The target was putative thioredoxin-5 from Dictyostelium.

Target sequence: MYKEPKNESEYEAELKNAPVAVVYLTATWCGPCRAIAPVFTNISNAPENSKITFFKVDVDALKKLPVCESLQGVPTFIAYRNGEEQERFSGANKVALENMVKKLL

Starting antibody Fv, numbered sequentially along each chain: VH: EVQLQQSGTVLARPGTSVKMSCKASGYTFTRFYIHWVKQRPGQGLEWIGSIYPLLGTTNYKQKFKGKAKLTAVTSASTAYMEVNSLTNEDSAVYYCTRDDFLKPASYWGQGTLVTVSA VL: DIQMTQTTSSLSASLGDRVTIGCRASQDIFGSVNWYQQKPDGAVRLLIYYADNLASGVPSRFSGSGSGTHFSLTISNLEQEDIGTYFCHQFLNDIQTFGSGTKLEIK

A model of the two together, with the target as the first chain:
Amino acid sequence: MYKEPKNESEYEAELKNAPVAVVYLTATWCGPCRAIAPVFTNISNAPENSKITFFKVDVDALKKLPVCESLQGVPTFIAYRNGEEQERFSGANKVALENMVKKLL
Amino acid sequence: EVQLQQSGTVLARPGTSVKMSCKASGYTFTRFYIHWVKQRPGQGLEWIGSIYPLLGTTNYKQKFKGKAKLTAVTSASTAYMEVNSLTNEDSAVYYCTRDDFLKPASYWGQGTLVTVSA
Amino acid sequence: DIQMTQTTSSLSASLGDRVTIGCRASQDIFGSVNWYQQKPDGAVRLLIYYADNLASGVPSRFSGSGSGTHFSLTISNLEQEDIGTYFCHQFLNDIQTFGSGTKLEIK
């Protein structure tokens, strides 16, 4: 399951408290986001990934976050350990997402 | 105001290397990818690769792997590209670019002309 | 790598004309395409982002369309300042590709 923080403060607090996280940055107008969204949802629900905290962030809803201002596009996926960015990639790339998740396990 | 200021024209001989710079200002350098683009005279734009300065991670178009090397010095807000083993096919204008996804906008340096001749 | 094909290398039109420039991707890119204009002096600006969204400060006579693998840029009511070369550009993932460009000349 993934979390959808409703505001910037909630997101920052929850990310800070997550030892391992994957953040999915998306937008409602984004075509490639629709293609990858089911893959992200399935990965977030998989029992083997239960130690990872998954976040879905709408870049328009949380637009004041520094991470939303600095994107080169959507979808973007970012891996964190203890609040520190480990890796990111952009694009509807299933293999890259699966590999990112495996590295965090 | 976002600016990308590139280093000056290079005249080089075949078989040597060139290292060119892209100095960024007006934004937080580490948070945005810098992309590099090649344009030979009378030809189109060719994407070379990108660097994410916070992590130093790079992506390269396959034909430029081993040919181009992208680096960044965060304390100087400067990205660099080194092109090795120069041939006439490397004679081009090279641009550095940065996109602003949410504005949106695209920022281009003025270009660095490299001429390779014997 | 994803290839972007612009089969028309140059195009000549009259002031006031409606011009359409095409671009084809080698696979579905889900609308991850931008259009750029390069002026004769070499300056490049973004016109259209994500297939059909007008970039900031770009005149409304420019528009983009398309989906899947086929995309187009349309210029209505062509003006003298529209002289230049037009490139499509895909960014579906971290590896990007430009089309070869379409040069627009005014008769």
């Amino acid at each position: 399951m993934y979390k959808e923080p409703k505001n910037e403060s909630e997101y920052e607090a929850e990310l800070k408290n997550a030892p391992v996280a994957v953040v999915y940055l998306t937008a409602t107008w984004c075509g490639p986001c629709r293609a990858i969204a089911p893959v992200f949802t399935n990965i977030s629900n998989a029992p083997e990934n239960s130690k990872i905290t998954f976040f879905k962030v709408d870049v328009d809803a949380l637009k004041k976050l520094p991470v939303c201002e600095s994107l080169q596009g959507v979808p973007t996926f970012i891996a964190y350990r203890n609040g520190e960015e480990q890796e990111r990639f952009s694009g509807a790339n299933k293999v890259a997402l699966e590999n990112m998740v495996k590295k965090l396990l | 105001e976002v600016q990308l200021q590139q280093s000056g024209t290079v005249l080089a001989r075949p078989g040597t290397s060139v290292k060119m710079s892209c100095k960024a200002s007006g934004y937080t350098f580490t948070r945005f990818y810098i992309h590099w683009v090649k344009q030979r005279p009378g030809q189109g734009l060719e994407w070379i690769g990108s660097i994410y300065p916070l992590l130093g991670t790079t992506n390269y178009k396959q034909k430029f792997k081993g040919k181009a090397k992208l680096t960044a010095v965060t304390s100087a807000s400067t990205a660099y590209m080194e092109v090795n083993s120069l041939t006439n096919e490397d004679s081009a204008v090279y641009y550095c670019t940065r996109d602003d996804f949410l504005k949106p906008a695209s920022y281009w340096g003025q270009g660095t002309l490299v001429t390779v001749s014997a | 790598d994803i290839q972007m094909t612009q089969t028309t290398s140059s195009l000549s039109a009259s002031l006031g004309d409606r011009v359409t420039i095409g671009c084809r991707a080698s696979q579905d890119i889900f609308g991850s395409v931008n259009w750029y204009q390069q002026k004769p002096d070499g300056a490049v600006r973004l016109l259209i982002y994500y297939a059909d969204n007008l970039a900031s400060g770009v005149p409304s006579r420019f528009s983009g369309s398309g989906s899947g693998t086929h995309f187009s840029l349309t210029i209505s009511n062509l003006e003298q300042e529209d002289i230049g070369t037009y490139f499509c550009h895909q960014f579906l993932n971290d590896i990007q590709t430009f089309g070869s460009g379409t040069k627009l000349e005014i008769k």

All structures and binding effects described here were computed, and none was measured.

The first mutant, VH L55K with VL Y50V, was far less likely to bind, by the model, than the starting design, which served as the reference. VH L55 had rested against target E85 and E87, while VL Y50 had lain against target W29 and V74 and hydrogen-bonded to the V74 backbone. Valine could supply neither the ring nor the hydroxyl, but the mutant could not be placed reliably, so the cause remained uncertain.

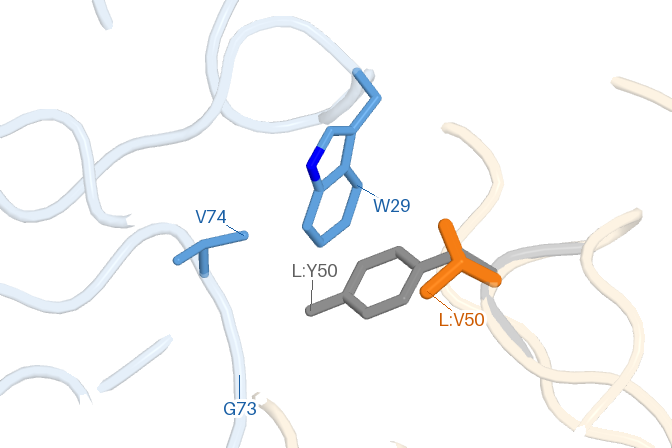
VL Y50V near target W29, G73 and V74, with the mutant laid onto the earlier pose (old side chain gray, new one orange, target residues blue). Throughout, dashed lines are the polar contacts of just the one model drawn; the description keeps to bonds found in a majority of the models.

The combination of VH L102D, VL L92A and VL N93R underperformed badly in silico. The original residues had made only glancing contacts: VH L102 with target V59, C68 and E69, VL L92 with target P32, G91 and A92, and VL N93 with target S90 and G91. An aspartate near target E69 may have been repelled, though there was no dependable pose to confirm it.

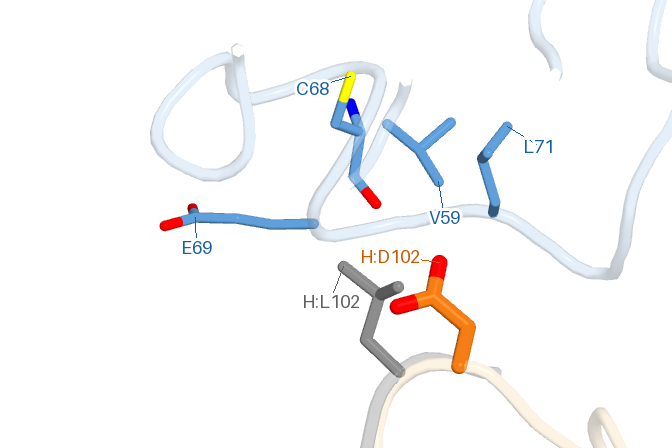
VH L102D with target V59, C68, E69 and L71.

With VH D99M, VH L102R and VL F30L, the design was expected to be a stronger binder, and it became the reference. In CDR-H3, the long, positive R102 formed a salt bridge with target D60, a plausible source of the gain, although no mutant isolated it. VL residue 30 traded target A35 for P32, and VH residue 99 had no lasting contact in either form. Nearby, VH L54 picked up target E85, VH L55 reached Q86, and VH R31 left S70 for a salt bridge with E85.

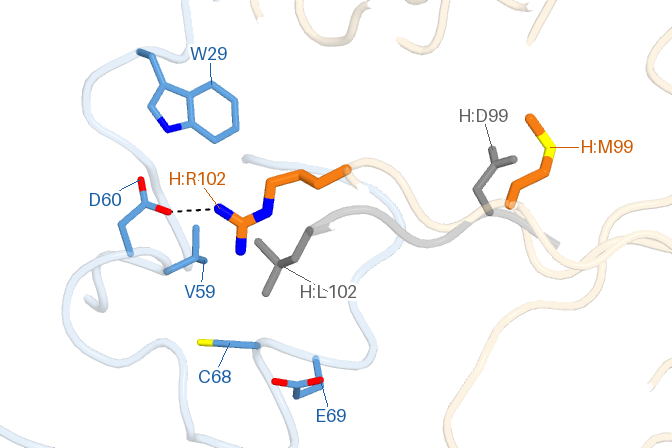
VH L102R and D99M with target W29, V59, D60, C68 and E69.

VH F32N, VH L55P and VL S32V together gave a far weaker predicted binder. VH F32 had covered target E69 and S70, VH L55 had leaned on target Q86 and E87, and VL S32 had grazed target P32. Losing a ring and stiffening CDR-H2 with proline could each have hurt, but the model found no trustworthy arrangement of the complex.

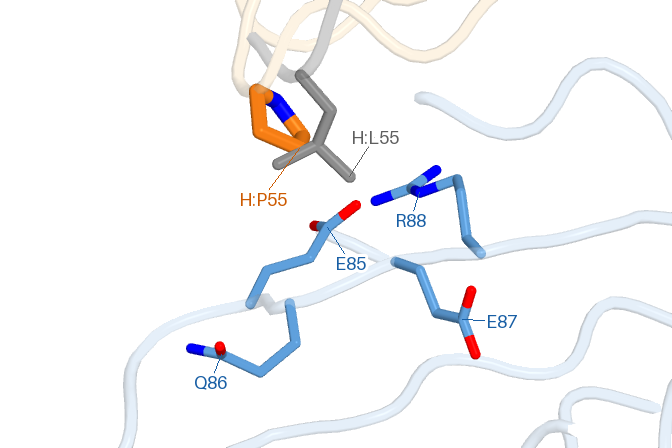
VH L55P with target E85, Q86, E87 and R88.

A mutant carrying VH R31K, F32P and Y52N fell far below the reference in silico. VH Y52 had both packed against and hydrogen-bonded to target E85 and R88, whereas the shorter asparagine held no contact. VH P32 likewise gave up target E69 and S70, and VH K31 only brushed target E69 in place of the E85 salt bridge. Removing two aromatic contacts at once probably left this side of the interface poorly supported.

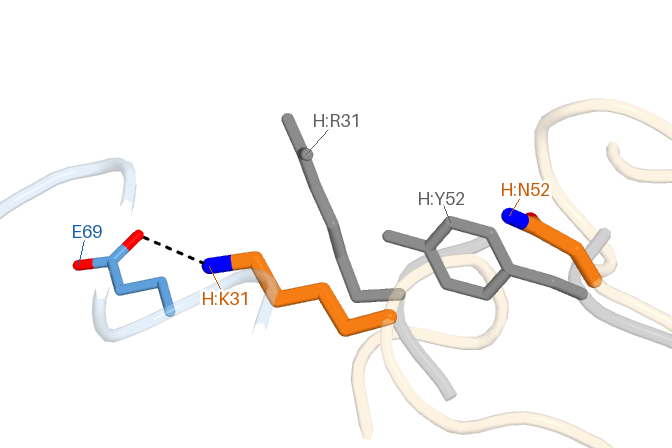
VH Y52N and R31K near target E69, with the old binder laid onto the new pose.

Combining VH R31T, VH F101Y and VL Y50L made binding less likely, by the model. VH Y101 kept the phenylalanine's contacts with target W29, L71, Q72 and G73 and added V59, while VH T31 lost the salt bridge to target E85. VL L50 still met target W29 and gained C30 and P32, but it lost V74 and the backbone hydrogen bond there. The new nonpolar contacts apparently did not make up for what was removed.

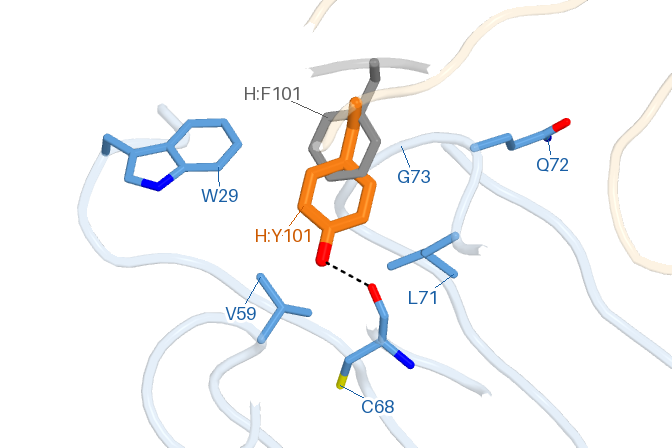
VH F101Y with target W29, V59, C68, L71, Q72 and G73.

The mutant with VH R31S, VL S32D and VL L92S also underperformed in silico. VH S31 lost the target E85 salt bridge, VL S92 lost leucine's light contacts around target P32 and S90 to A92, and VL D94 no longer bonded to the target S90 backbone. VL D32 grazed target P32 as serine had, and a charge beside that nonpolar ring may have been unfavorable.

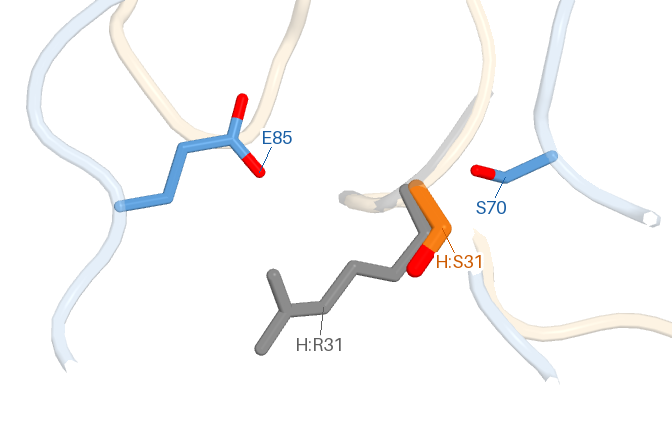
VH R31S with target S70 and E85.

VH Y33W, VL Y50N and VL L92F yielded a design expected to bind more weakly. VH W33 kept target Q72 but lost R88, and VL N50 kept target W29 but lost both its packing and its hydrogen bond at V74. Each tyrosine had spanned two target residues, and each replacement served only one, which may explain the decline. VL F92 made only faint contact with target G91 and A92.

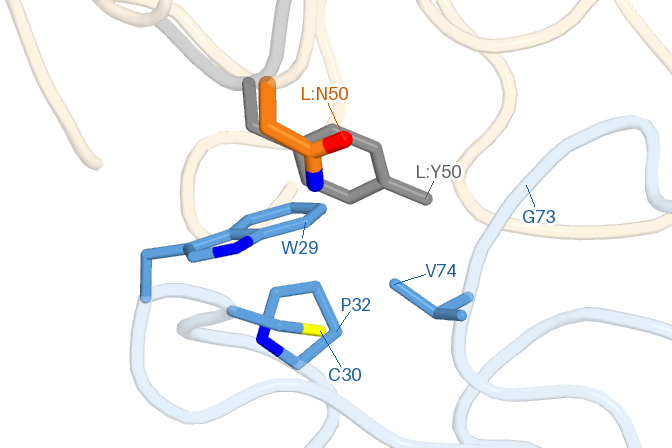
VL Y50N with target W29, C30, P32, G73 and V74.

The pair VL S32A and VL N93R outperformed the reference in silico and replaced it. VL A32 touched target P32 as lightly as serine had, and VL R93 settled against the target's own N93. Its neighbor VL L92 now packed against target P32 and made a backbone-to-backbone hydrogen bond with target A92, although VL D94 lost its bond to the target S90 backbone. A better seating of CDR-L3 may have helped. VL N93R had also been in the second mutant, so its company evidently mattered.

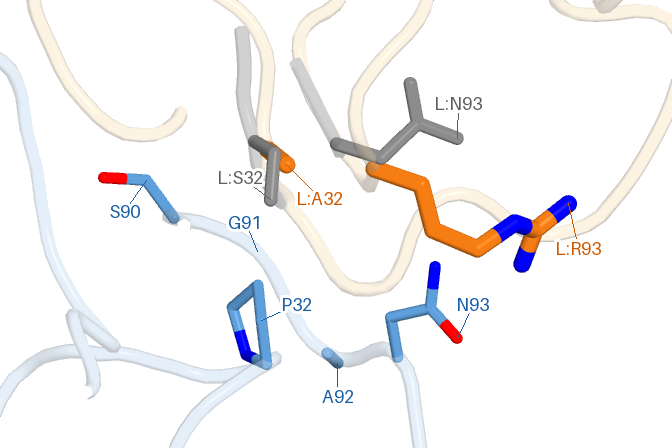
VL N93R and S32A with target P32, S90, G91, A92 and N93.

By the model, a mutant with VH Y33R, H35N and R102W was less likely to bind. VH W102 spread across target W29, V59, L71, Q72 and G73 and bonded to the L71 backbone, but gave up the D60 salt bridge. VH R33 lost tyrosine's packing with target Q72 and R88, and VH N35 lost histidine's hydrogen bond to Q72. The backbones of VH R33 and M99, along with VH D100, bonded to target Q72 instead. The broader contact seemingly did not replace the original interactions.

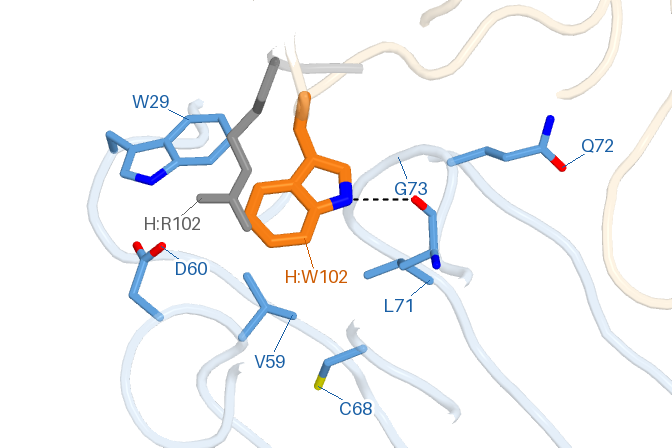
VH R102W with target W29, V59, D60, C68, L71, Q72 and G73.

Introducing VH R31K, VL F91I and VL R93D produced a stronger predicted binder, which was carried forward as the reference. The mutated residues' contacts did not explain this: VH K31 lost the target E85 salt bridge, VL I91 stayed clear of the target, and VL D93 left target N93 to graze S90 and G91. VL L92 also lost its bond to target A92. The benefit may have been indirect, since VH R102 gained target V59, VL L30 gained G31, and VH F101 exchanged W29 for V74. The E85 salt bridge thus appeared dispensable, weakening it as an explanation for earlier declines.

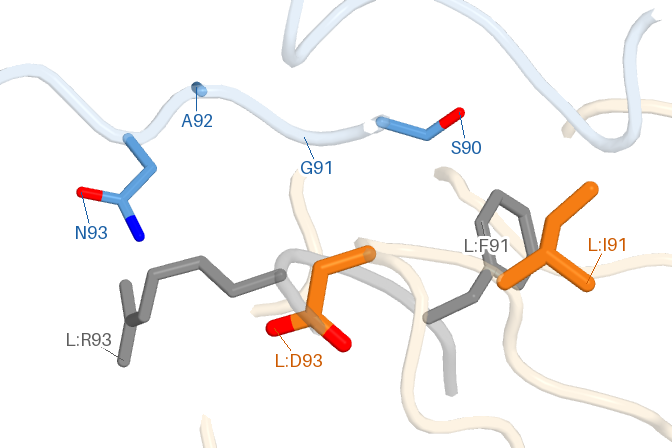
VL R93D and F91I with target S90, G91, A92 and N93.

VH F32L, VH Y33N and VL Y50F together underperformed in silico. VL F50 kept target W29 and V74 and added C30 and P32, but had no hydroxyl for the V74 backbone. VH N33 lost target R88 and scarcely reached Q72, while VH L32 shifted from target E69 toward L71 and Q72. VL N53 also came off target W29. Either tyrosine could have accounted for the drop.

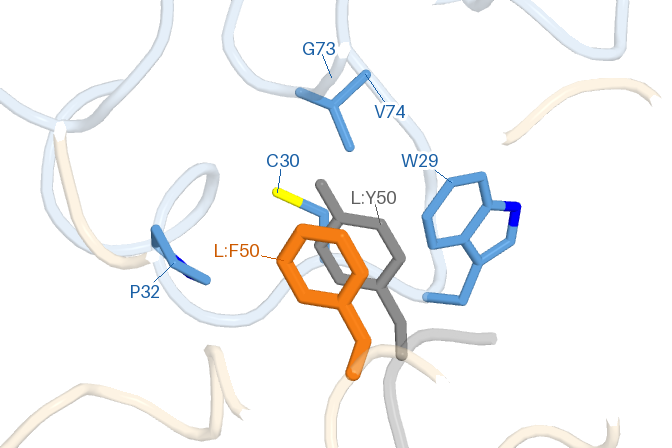
VL Y50F with target W29, C30, P32, G73 and V74.

The mutant with VH L55N, VH R102V and VL L92H was expected to be a much weaker binder. VH V102 touched target V59, L71 and G73 but could form neither arginine's salt bridge with D60 nor its bond to the V59 backbone. VH N55 exchanged packing along target E85 to E87 for a hydrogen bond to the Q86 backbone, and VH H35 lost target Q72. VL H92 kept target P32 and regained the backbone bond with A92, which evidently could not offset the VH losses.

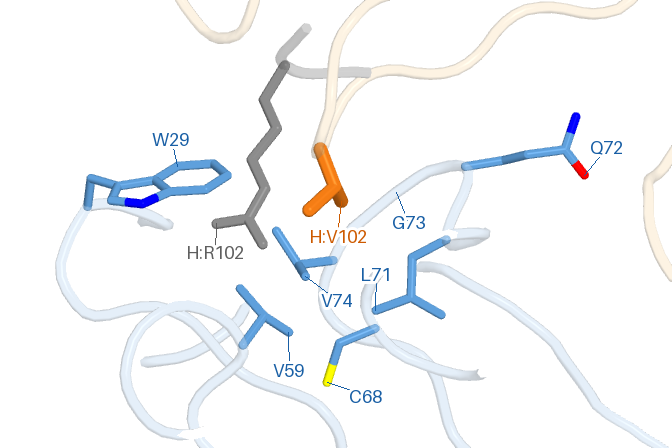
VH R102V with target W29, V59, C68, L71, Q72, G73 and V74.

Predicted binding fell sharply with VH Y52A, VL Y50F and VL Q96L. The first mutation removed the ring and hydroxyl that had engaged target E85 and R88, and the second removed the hydroxyl that had reached target V74. VL Q96 had only skimmed target Q72. No reliable pose emerged, but the size of the drop resembled that of the earlier mutant lacking VH Y52.

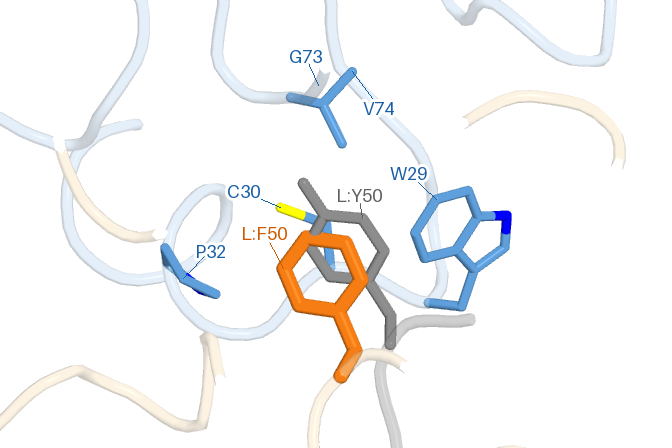
VL Y50F with target W29, C30, P32, G73 and V74.

A design with VH Y33L, VH Y52S and VL L30F was much less likely to bind, by the model. VH S52 had no lasting target contact, suggesting that a hydroxyl needed tyrosine's reach to be useful here. VH L33 kept target Q72 but not R88, so R88 lost both its aromatic partners. VL F30 retained target G31 and P32 and recovered A35, while VH R102 lost its bond to the target V59 backbone.

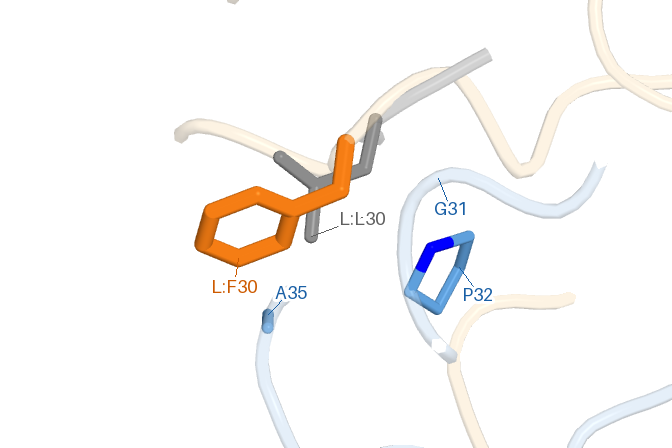
VL L30F with target G31, P32 and A35.

VH S50E, VH R102S and VL Y49N underperformed by a wide margin in silico. VH E50 turned a slight contact with target Q72 into a hydrogen bond, but VL D94 lost its own bond to that residue. VH S102 gave up target V59 and D60 and merely grazed C68 and E69. The framework residue VL N49 no longer touched target W29, and neither did VL N53. Losing the arginine and thinning the VL cover on W29 were both plausible causes.

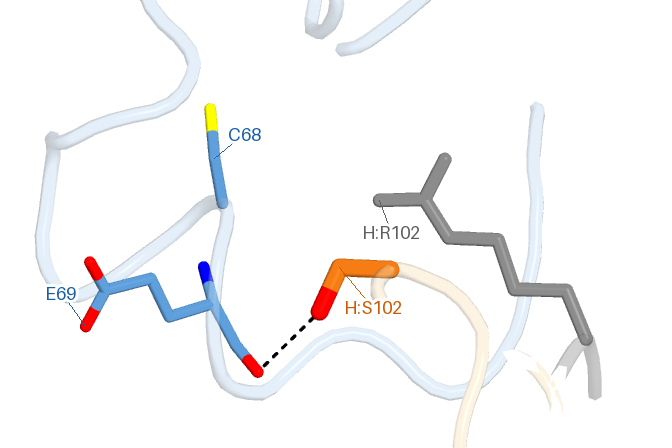
VH R102S near target C68 and E69, with the old binder laid onto the new pose.

Pairing VL Y50E with VL D93T gave a far weaker expected binder. VL E50 still lay against target W29 but lost V74 and its backbone hydrogen bond, and VL N53 left W29. VL residue 93 was marginal in both forms, near target S90. The likelier cause was position 50, where a carboxylate beside a nonpolar patch could not donate a hydrogen bond as tyrosine could.

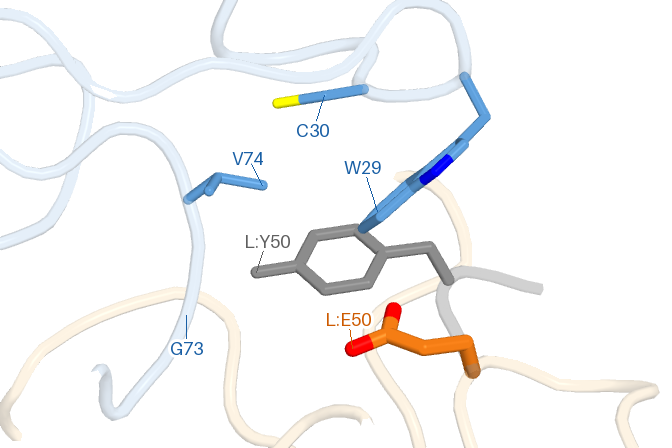
VL Y50E with target W29, C30, G73 and V74.

With VL L30I and VL Y49F, the design performed about the same in silico, and the reference was kept. VL I30 held target G31 and P32, and VL F49 held target W29, suggesting that nonpolar shape sufficed at both positions. VH F101 regained target W29 and VL Q96 bonded to the target Q72 backbone, without an evident benefit.

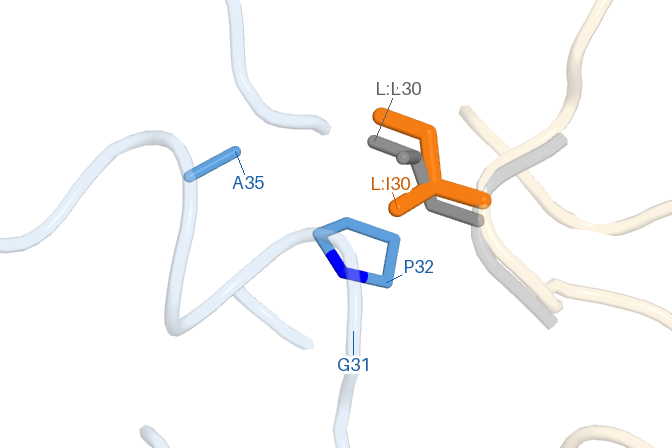
VL L30I with target G31, P32 and A35.

The best design overall was the eleventh mutant, which differed from the start by VH R31K, D99M and L102R and VL F30L, S32A, F91I and N93D. It was expected to be a far stronger binder than the start, and its interface was predicted with confidence.

Final sequence: VH: EVQLQQSGTVLARPGTSVKMSCKASGYTFTKFYIHWVKQRPGQGLEWIGSIYPLLGTTNYKQKFKGKAKLTAVTSASTAYMEVNSLTNEDSAVYYCTRMDFRKPASYWGQGTLVTVSA VL: DIQMTQTTSSLSASLGDRVTIGCRASQDILGAVNWYQQKPDGAVRLLIYYADNLASGVPSRFSGSGSGTHFSLTISNLEQEDIGTYFCHQILDDIQTFGSGTKLEIK

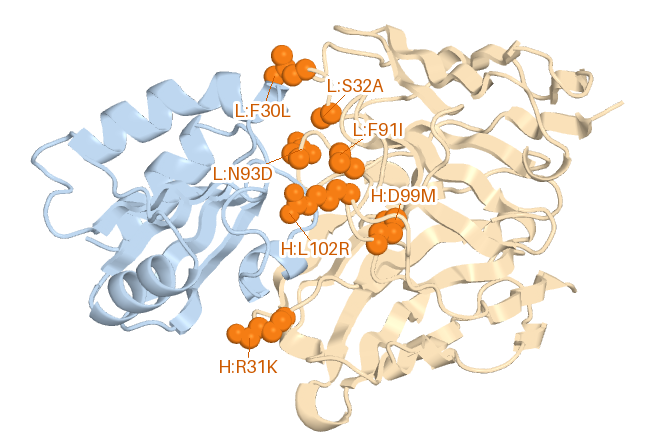
The final complex, with the target pale blue, the binder pale orange and side chains that differ from the start as orange spheres.

Because mutations always came in groups, the preferences of this target were inferred from recurring patterns. The predictions favored tyrosines that could both pack and hydrogen-bond: VL Y50 at target W29 and the V74 backbone, and VH Y52 at target E85 and R88. They also favored arginine at VH 102, reaching target D60 and V59. Around target Q72, the favored arrangement had VH Y33 bridging to R88, VH H35 and VL D94 supplying hydrogen bonds, and VH F101 lying along L71 to V74.

Nonpolar side chains suited the rest: VH F32 at target E69 and S70, VH L54 and L55 along the E85 to E87 strand, leucine or isoleucine at VL 30 and leucine at VL 92 beside target P32, and tyrosine or phenylalanine at VL 49 against target W29. VH 31 and VL 93 appeared more tolerant. The predictions argued against replacing the tyrosines at VH 33, VH 52 and VL 50, putting polar residues or proline at VH 32 or 55, and trading the target D60 salt bridge for more nonpolar contact.